# Antibody Fv variants against a Bacillota metal-sensitive transcriptional regulator

Target, a metal-sensitive transcriptional regulator from Bacillota: MNTDKKKMINRLKRAEGQLRGIQKMIEEDQECIDIVTQLSAVRSSINSMMGMVIAQKVQDCITHPSENPEEQEARLAQAINLIIKK

Starting Fv, numbered sequentially along each chain: VH: QVQLVQSGAEVKKPGASVKVSCKASGYTFTDFPINWMRQAPGQGLEWMGWINPYSGEATYADKFQGRVTFTLDTSISTAYMELSRLRSDDTAVYYCARWLTVSPDEEREYWGQGTLVTVSS VL: DVVMTQSPLSLPVTLGQPASISCRSSQSEKHKNYLNVFHWYLQKPGQSPQLLIYLTIFRLSGVPDRFSGSGSGTDFTLKISRVEAEDVGVYYCMQLLGRRLTFGQGTKLEIK

All structures and effects on binding described here were computed, and none was measured.

## The VL loops and the edge of CDR-H3

Per the model, L to S at VL position 55 moved binding neither up nor down from the starting design, which remained the current lead. This CDR-L2 leucine had rested against target I54, A55 and I80, whereas serine only grazed target I54 and I84. VL V37 lost target V58, but VL F58 reached target I54, perhaps compensating for the smaller side chain.

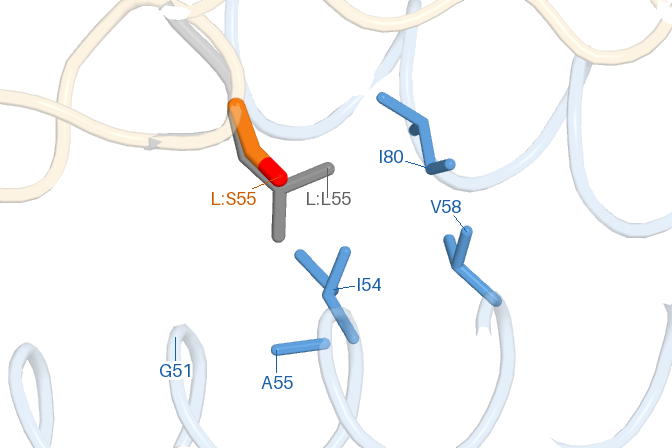
L to S at VL position 55, with the old side chain in gray, the new one in orange and target residues, including I54, A55 and I80, in blue. Only one of the repeated predictions is pictured each time, with dashes for its possible hydrogen bonds; a bond that most other predictions lack is treated as absent in the text.

A mutant with S to T at VH position 103 and I to V at VL position 57 was compared with the current lead, and its predicted binding was judged equivalent. Threonine settled against target D4, which serine had only brushed. Valine gave up isoleucine's contact with target I84 and scarcely reached target I83. The mutant was set aside.

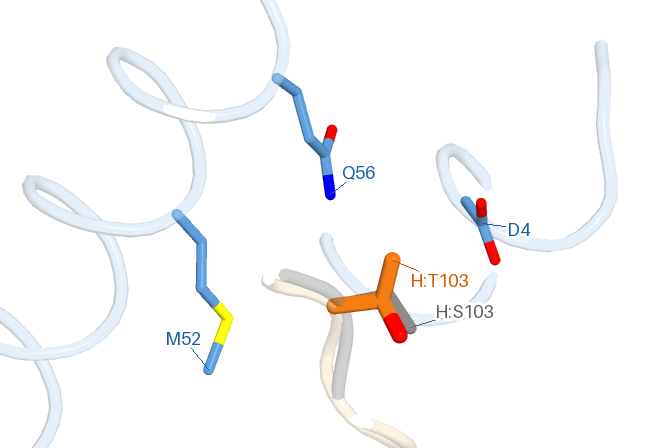
S to T at VH position 103, beside target D4, M52 and Q56.

Modelled with the target, the mutant carrying E to K at VH position 107 and V to I at VL position 37 seemed no different as a binder. Lysine hydrogen-bonded to target S48, which glutamate had merely skimmed, and isoleucine added target I80 to valine's contact with target V58. These additions brought no evident advantage, and neither substitution was kept.

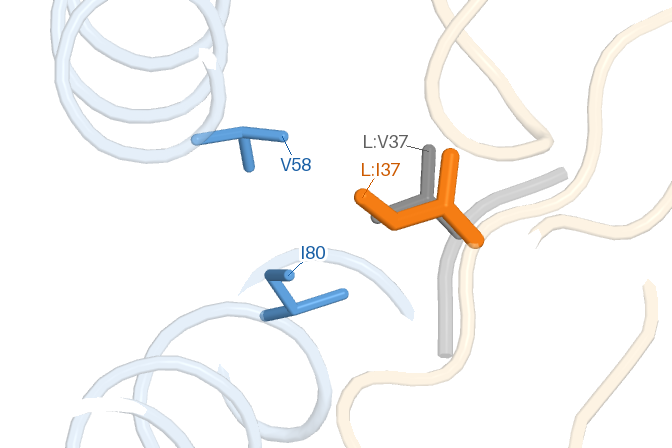
V to I at VL position 37, with target V58 and I80.

## The surface around target I62 and E73

Applied together, S to T at VH position 103 and R to F at VL position 99 were predicted to benefit binding. The CDR-L3 arginine had formed a salt bridge with target E73 and hydrogen bonds to the backbone of target C61 and I62. Phenylalanine instead lay against all three and target V58, while threonine again met target D4. An aromatic ring may suit this largely nonpolar patch because it avoids the cost of stripping water from a charge, although neither substitution was tested alone. This mutant became the current lead.

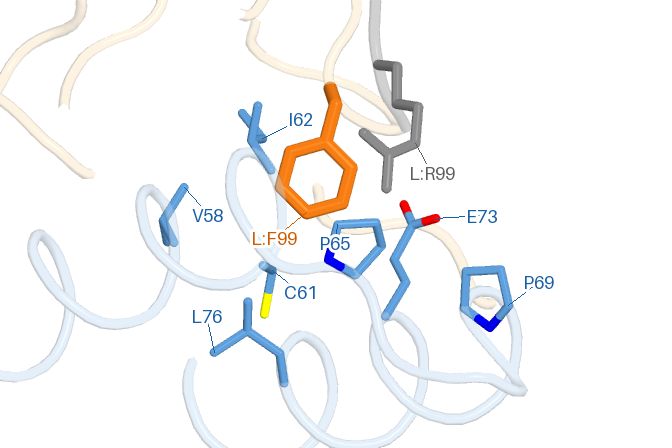
R to F at VL position 99, among target residues including V58, C61, I62 and E73.

After D to N at VH position 31 and L to F at VL position 35, computed binding stayed about level with the current lead. Asparagine preserved the bond to target Q59, as might be expected for one made through the binder's backbone. Phenylalanine retained leucine's contacts with target V58, E73 and L76 and extended to target A77 and I80, while VL F58 lost target I54. The current lead was unchanged.

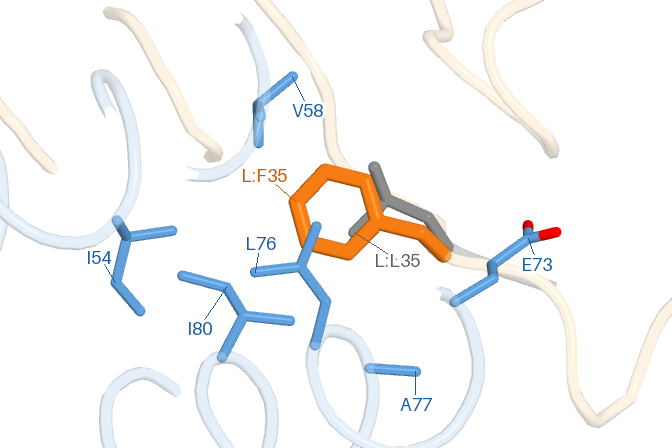
L to F at VL position 35, with target V58, E73, L76, A77 and I80.

The mutant with S to N at VH position 55 was judged comparable to the current lead in predicted binding. Serine had made no lasting contact, and asparagine only brushed target P65, suggesting that this CDR-H2 position was peripheral. Serine was retained.

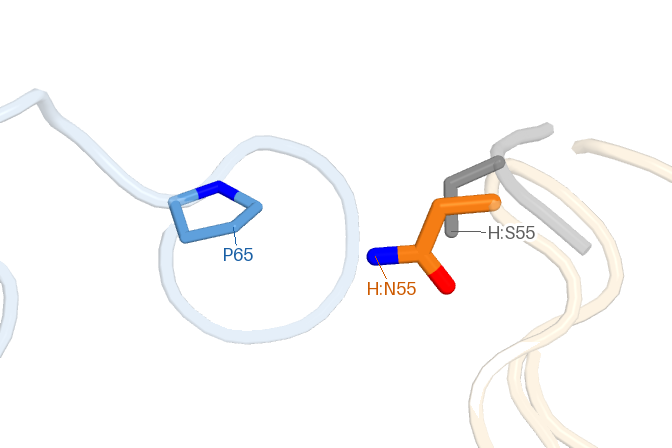
S to N at VH position 55, near target P65.

With Y to Q at VL position 54 and F to G at VL position 99, the modelled Fv appeared a far weaker binder than the current lead and was dropped. The framework tyrosine had covered target G51, and phenylalanine had contacted target V58, C61, I62 and E73. The mutant could not be placed reliably on the target, so its contacts were unknown. Removing two rings plausibly cost considerable packing, but their shares could not be separated.

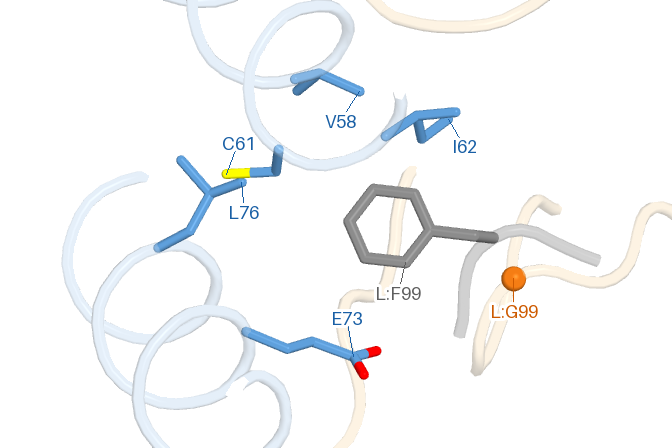
F to G at VL position 99, with the mutant superimposed on the earlier design's pose beside target V58, C61, I62, E73 and L76.

In CDR-L1, Y to K at VL position 34 and L to I at VL position 35 were together predicted to improve binding. Tyrosine had hardly touched target E73 and A77, whereas lysine lay against target E73. Isoleucine kept the backbone hydrogen bond to that glutamate and the packing against it and target L76, and exchanged target V58 for A77 and I80. Either a positive charge near the glutamate or a better fit along the helix could have helped. Both substitutions entered the current lead.

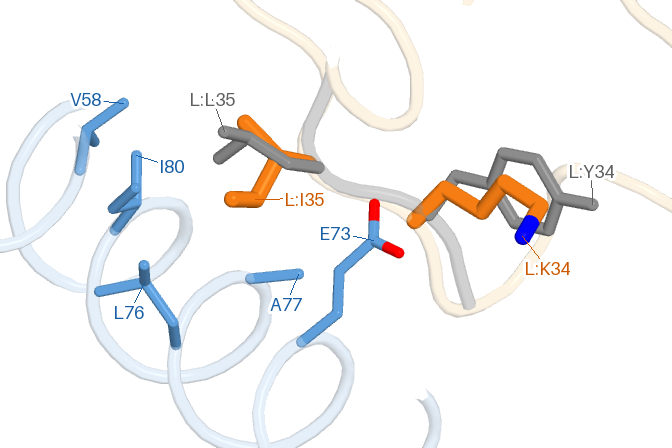
Y to K at VL position 34 and L to I at VL position 35, with target V58, E73, L76, A77 and I80.

According to the model, restoring two starting residues, by I to L at VL position 35 and F to R at VL position 99, moved binding downward. Leucine shifted toward target V58 and I62, losing target A77, I80 and the backbone bond to target E73. Arginine recovered its salt bridge and hydrogen bonds, but VL K34 no longer rested on target E73. The recovered polar contacts apparently did not repay the losses, and the current lead stood.

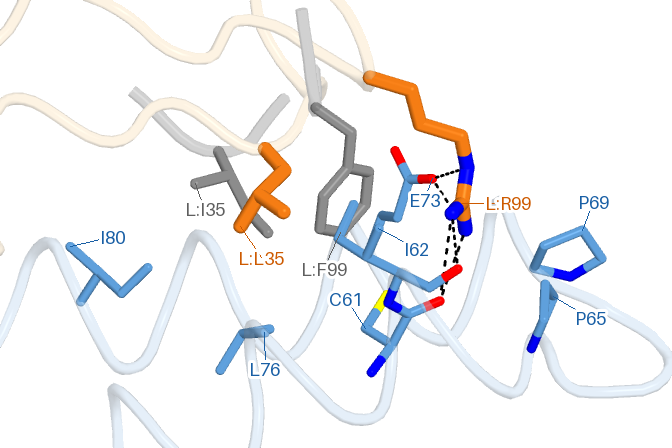
I to L at VL position 35 and F to R at VL position 99, with target C61, I62, E73, L76 and I80.

## The helix face from target N47 to I62

A mutant combining W to F at VH position 99 and E to W at VH position 107 was set against the current lead, and its predicted binding was judged worse. VH W99 had spanned target Q59 and I62, but the smaller phenylalanine found no stable contact. The new tryptophan reached target A55, whereas glutamate had only skimmed target S48 and M52. VH V102 also lost its backbone bond to target Q56, and VH T103 left target D4, suggesting a shift in CDR-H3. Neither substitution was kept.

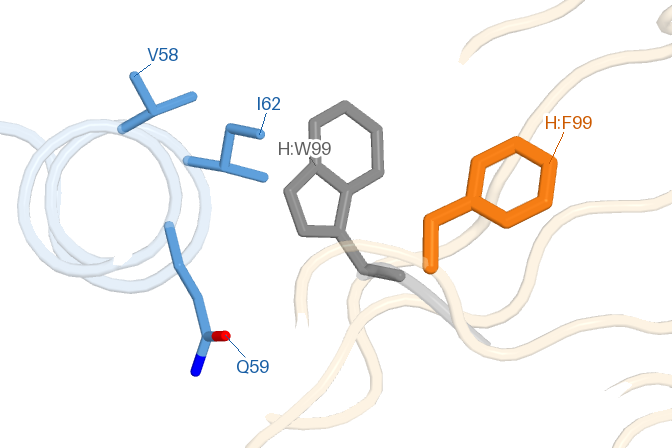
W to F at VH position 99, facing target V58, Q59 and I62.

Modelled in the complex, the single mutant with W to H at VH position 99 seemed a weaker binder than the current lead. Histidine still touched target Q59 and I62, so the contacts alone did not explain the decline. Tryptophan's larger nonpolar surface may have mattered, a reading also consistent with the phenylalanine mutant. Tryptophan stayed.

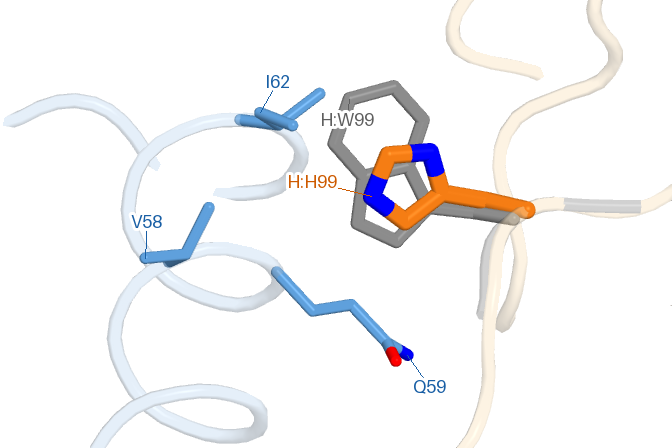
W to H at VH position 99, facing target V58, Q59 and I62.

Introduced into CDR-L2, L to Y at VL position 55 and F to Q at VL position 58 were predicted to be highly detrimental to binding. Tyrosine met target I83 in place of leucine's partners, target I54 and A55. Glutamine held none of phenylalanine's contacts with target N47, M50, G51 and I54, and VL Y54 came away from target G51. The pair appeared to dismantle much of the VL packing on this helix and was discarded.

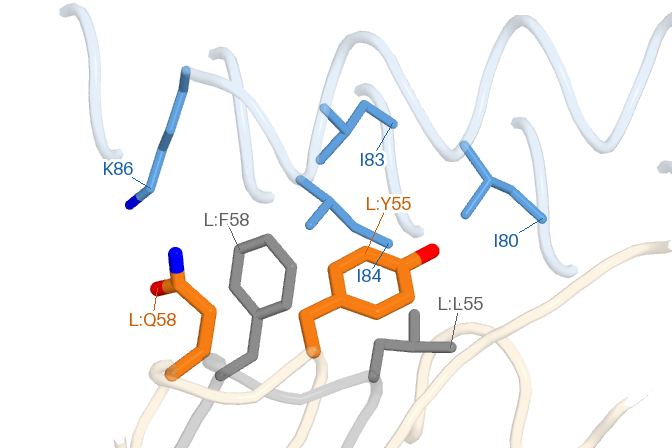
L to Y at VL position 55 and F to Q at VL position 58, with the old binder overlaid on the new pose near target I80, I83, I84 and K86.

Per the model, L to W at VL position 55 alone sent binding sharply downward from the current lead. Tryptophan kept target I54 and A55 and added target V58, but VH W99 lost target Q59 and VH V102 lost its bond to target Q56. Since serine had been tolerated here and the tyrosine mutant had fared badly, excess bulk may have disturbed how the Fv sat on the helix. Leucine was retained.

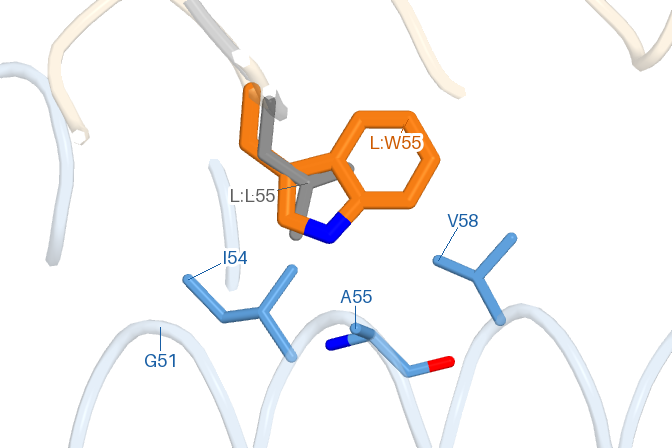
L to W at VL position 55, against target G51, I54, A55 and V58.

## CDR-L1 and the CDR3 loops

The mutant with I to E at VL position 35 was judged far worse than the current lead in predicted binding. Isoleucine's backbone bond to target E73 and its packing along target E73, L76, A77 and I80 disappeared, leaving a carboxylate close to the target's glutamate. Charge repulsion and lost nonpolar contact probably both contributed. The substitution was not kept.

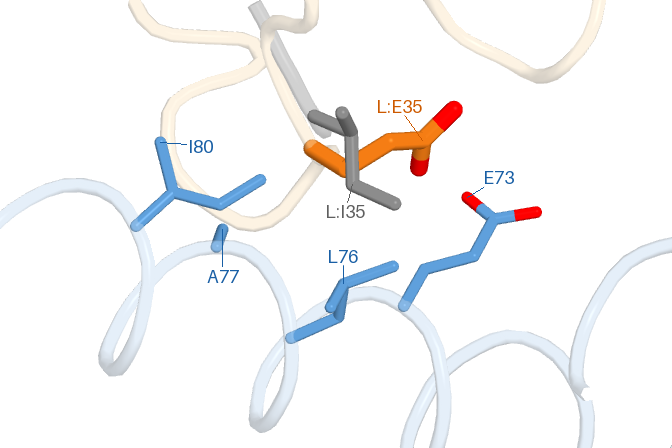
I to E at VL position 35, with target E73, L76, A77 and I80.

Modelled with the target, the mutant carrying E to Q at VH position 107 seemed a stronger binder and became the current lead. Glutamate had grazed target S48 and M52, and glutamine only grazed the latter. The gains lay elsewhere: VH T103 reached target Q56, while VL Y54 contacted target A55 and hydrogen-bonded to the backbone of target M52. The effect was probably indirect. Charge removal may not be the whole explanation, since lysine and tryptophan here, each paired with another substitution, had brought no improvement.

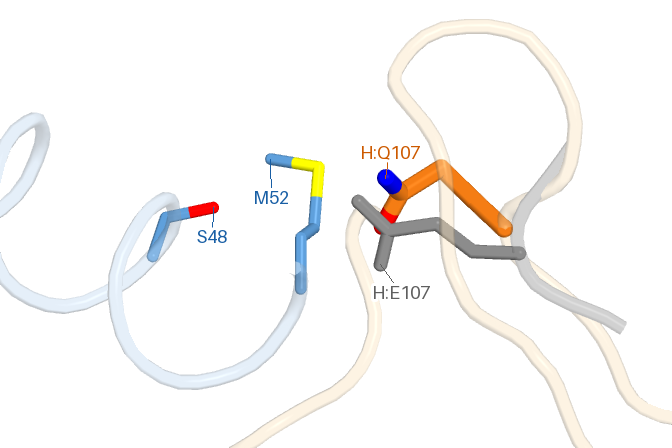
E to Q at VH position 107, near target S48 and M52.

Applied to the current lead, T to V at VH position 103 and L to Y at VL position 96 were predicted to harm binding. Valine, lacking threonine's hydroxyl, kept target D4 but traded target Q56 for K7. Tyrosine pressed against target V58, which leucine had scarcely reached, and VL F58 exchanged target I54 for I83. The contacts did not reveal which substitution was responsible, and neither was kept.

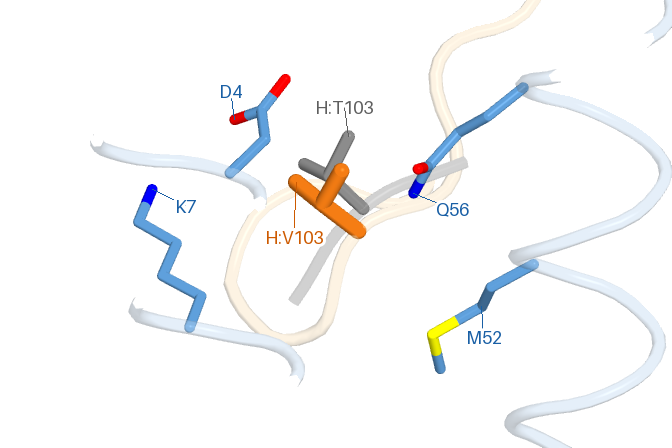
T to V at VH position 103, with target D4, K7, M52 and Q56.

## The interface as a whole

The best design overall carried S to T at VH position 103, E to Q at VH position 107, Y to K at VL position 34, L to I at VL position 35 and R to F at VL position 99. It was predicted to bind far better than the starting Fv, with moderate confidence in the modelled interface.

Its sequence: VH: QVQLVQSGAEVKKPGASVKVSCKASGYTFTDFPINWMRQAPGQGLEWMGWINPYSGEATYADKFQGRVTFTLDTSISTAYMELSRLRSDDTAVYYCARWLTVTPDEQREYWGQGTLVTVSS VL: DVVMTQSPLSLPVTLGQPASISCRSSQSEKHKNKINVFHWYLQKPGQSPQLLIYLTIFRLSGVPDRFSGSGSGTDFTLKISRVEAEDVGVYYCMQLLGFRLTFGQGTKLEIK

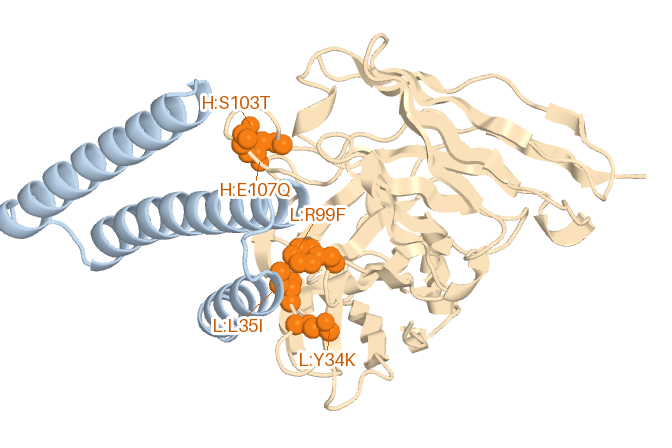
The final complex, with the target in pale blue, the binder in pale orange and side chains that differ from the start as orange spheres.

The predictions favored mostly nonpolar coverage of the target helices spanning N47 to I62 and E73 to I84. The preferred designs placed tryptophan at VH position 99 against target Q59 and I62, aromatic rings at VL positions 54 and 58 over target G51, and phenylalanine at VL position 99 beside target I62. They paired a hydrophobic side chain at VL position 35 with lysine at VL position 34 near target E73, and held neutral polar residues at VH positions 103 and 107. Several of these preferences rested only on paired substitutions. VH V102, P104 and D105 also carried contacts, including a salt bridge to target K7, but were never varied.

The predictions disfavored a negative charge at VL position 35, a bulky aromatic at VL position 55, a smaller ring at VH position 99 and mutants that removed the aromatics at VL positions 54, 58 and 99. Extra contacts alone did not reliably improve predicted binding, so a new side chain is best judged together with what its neighbours gain or lose.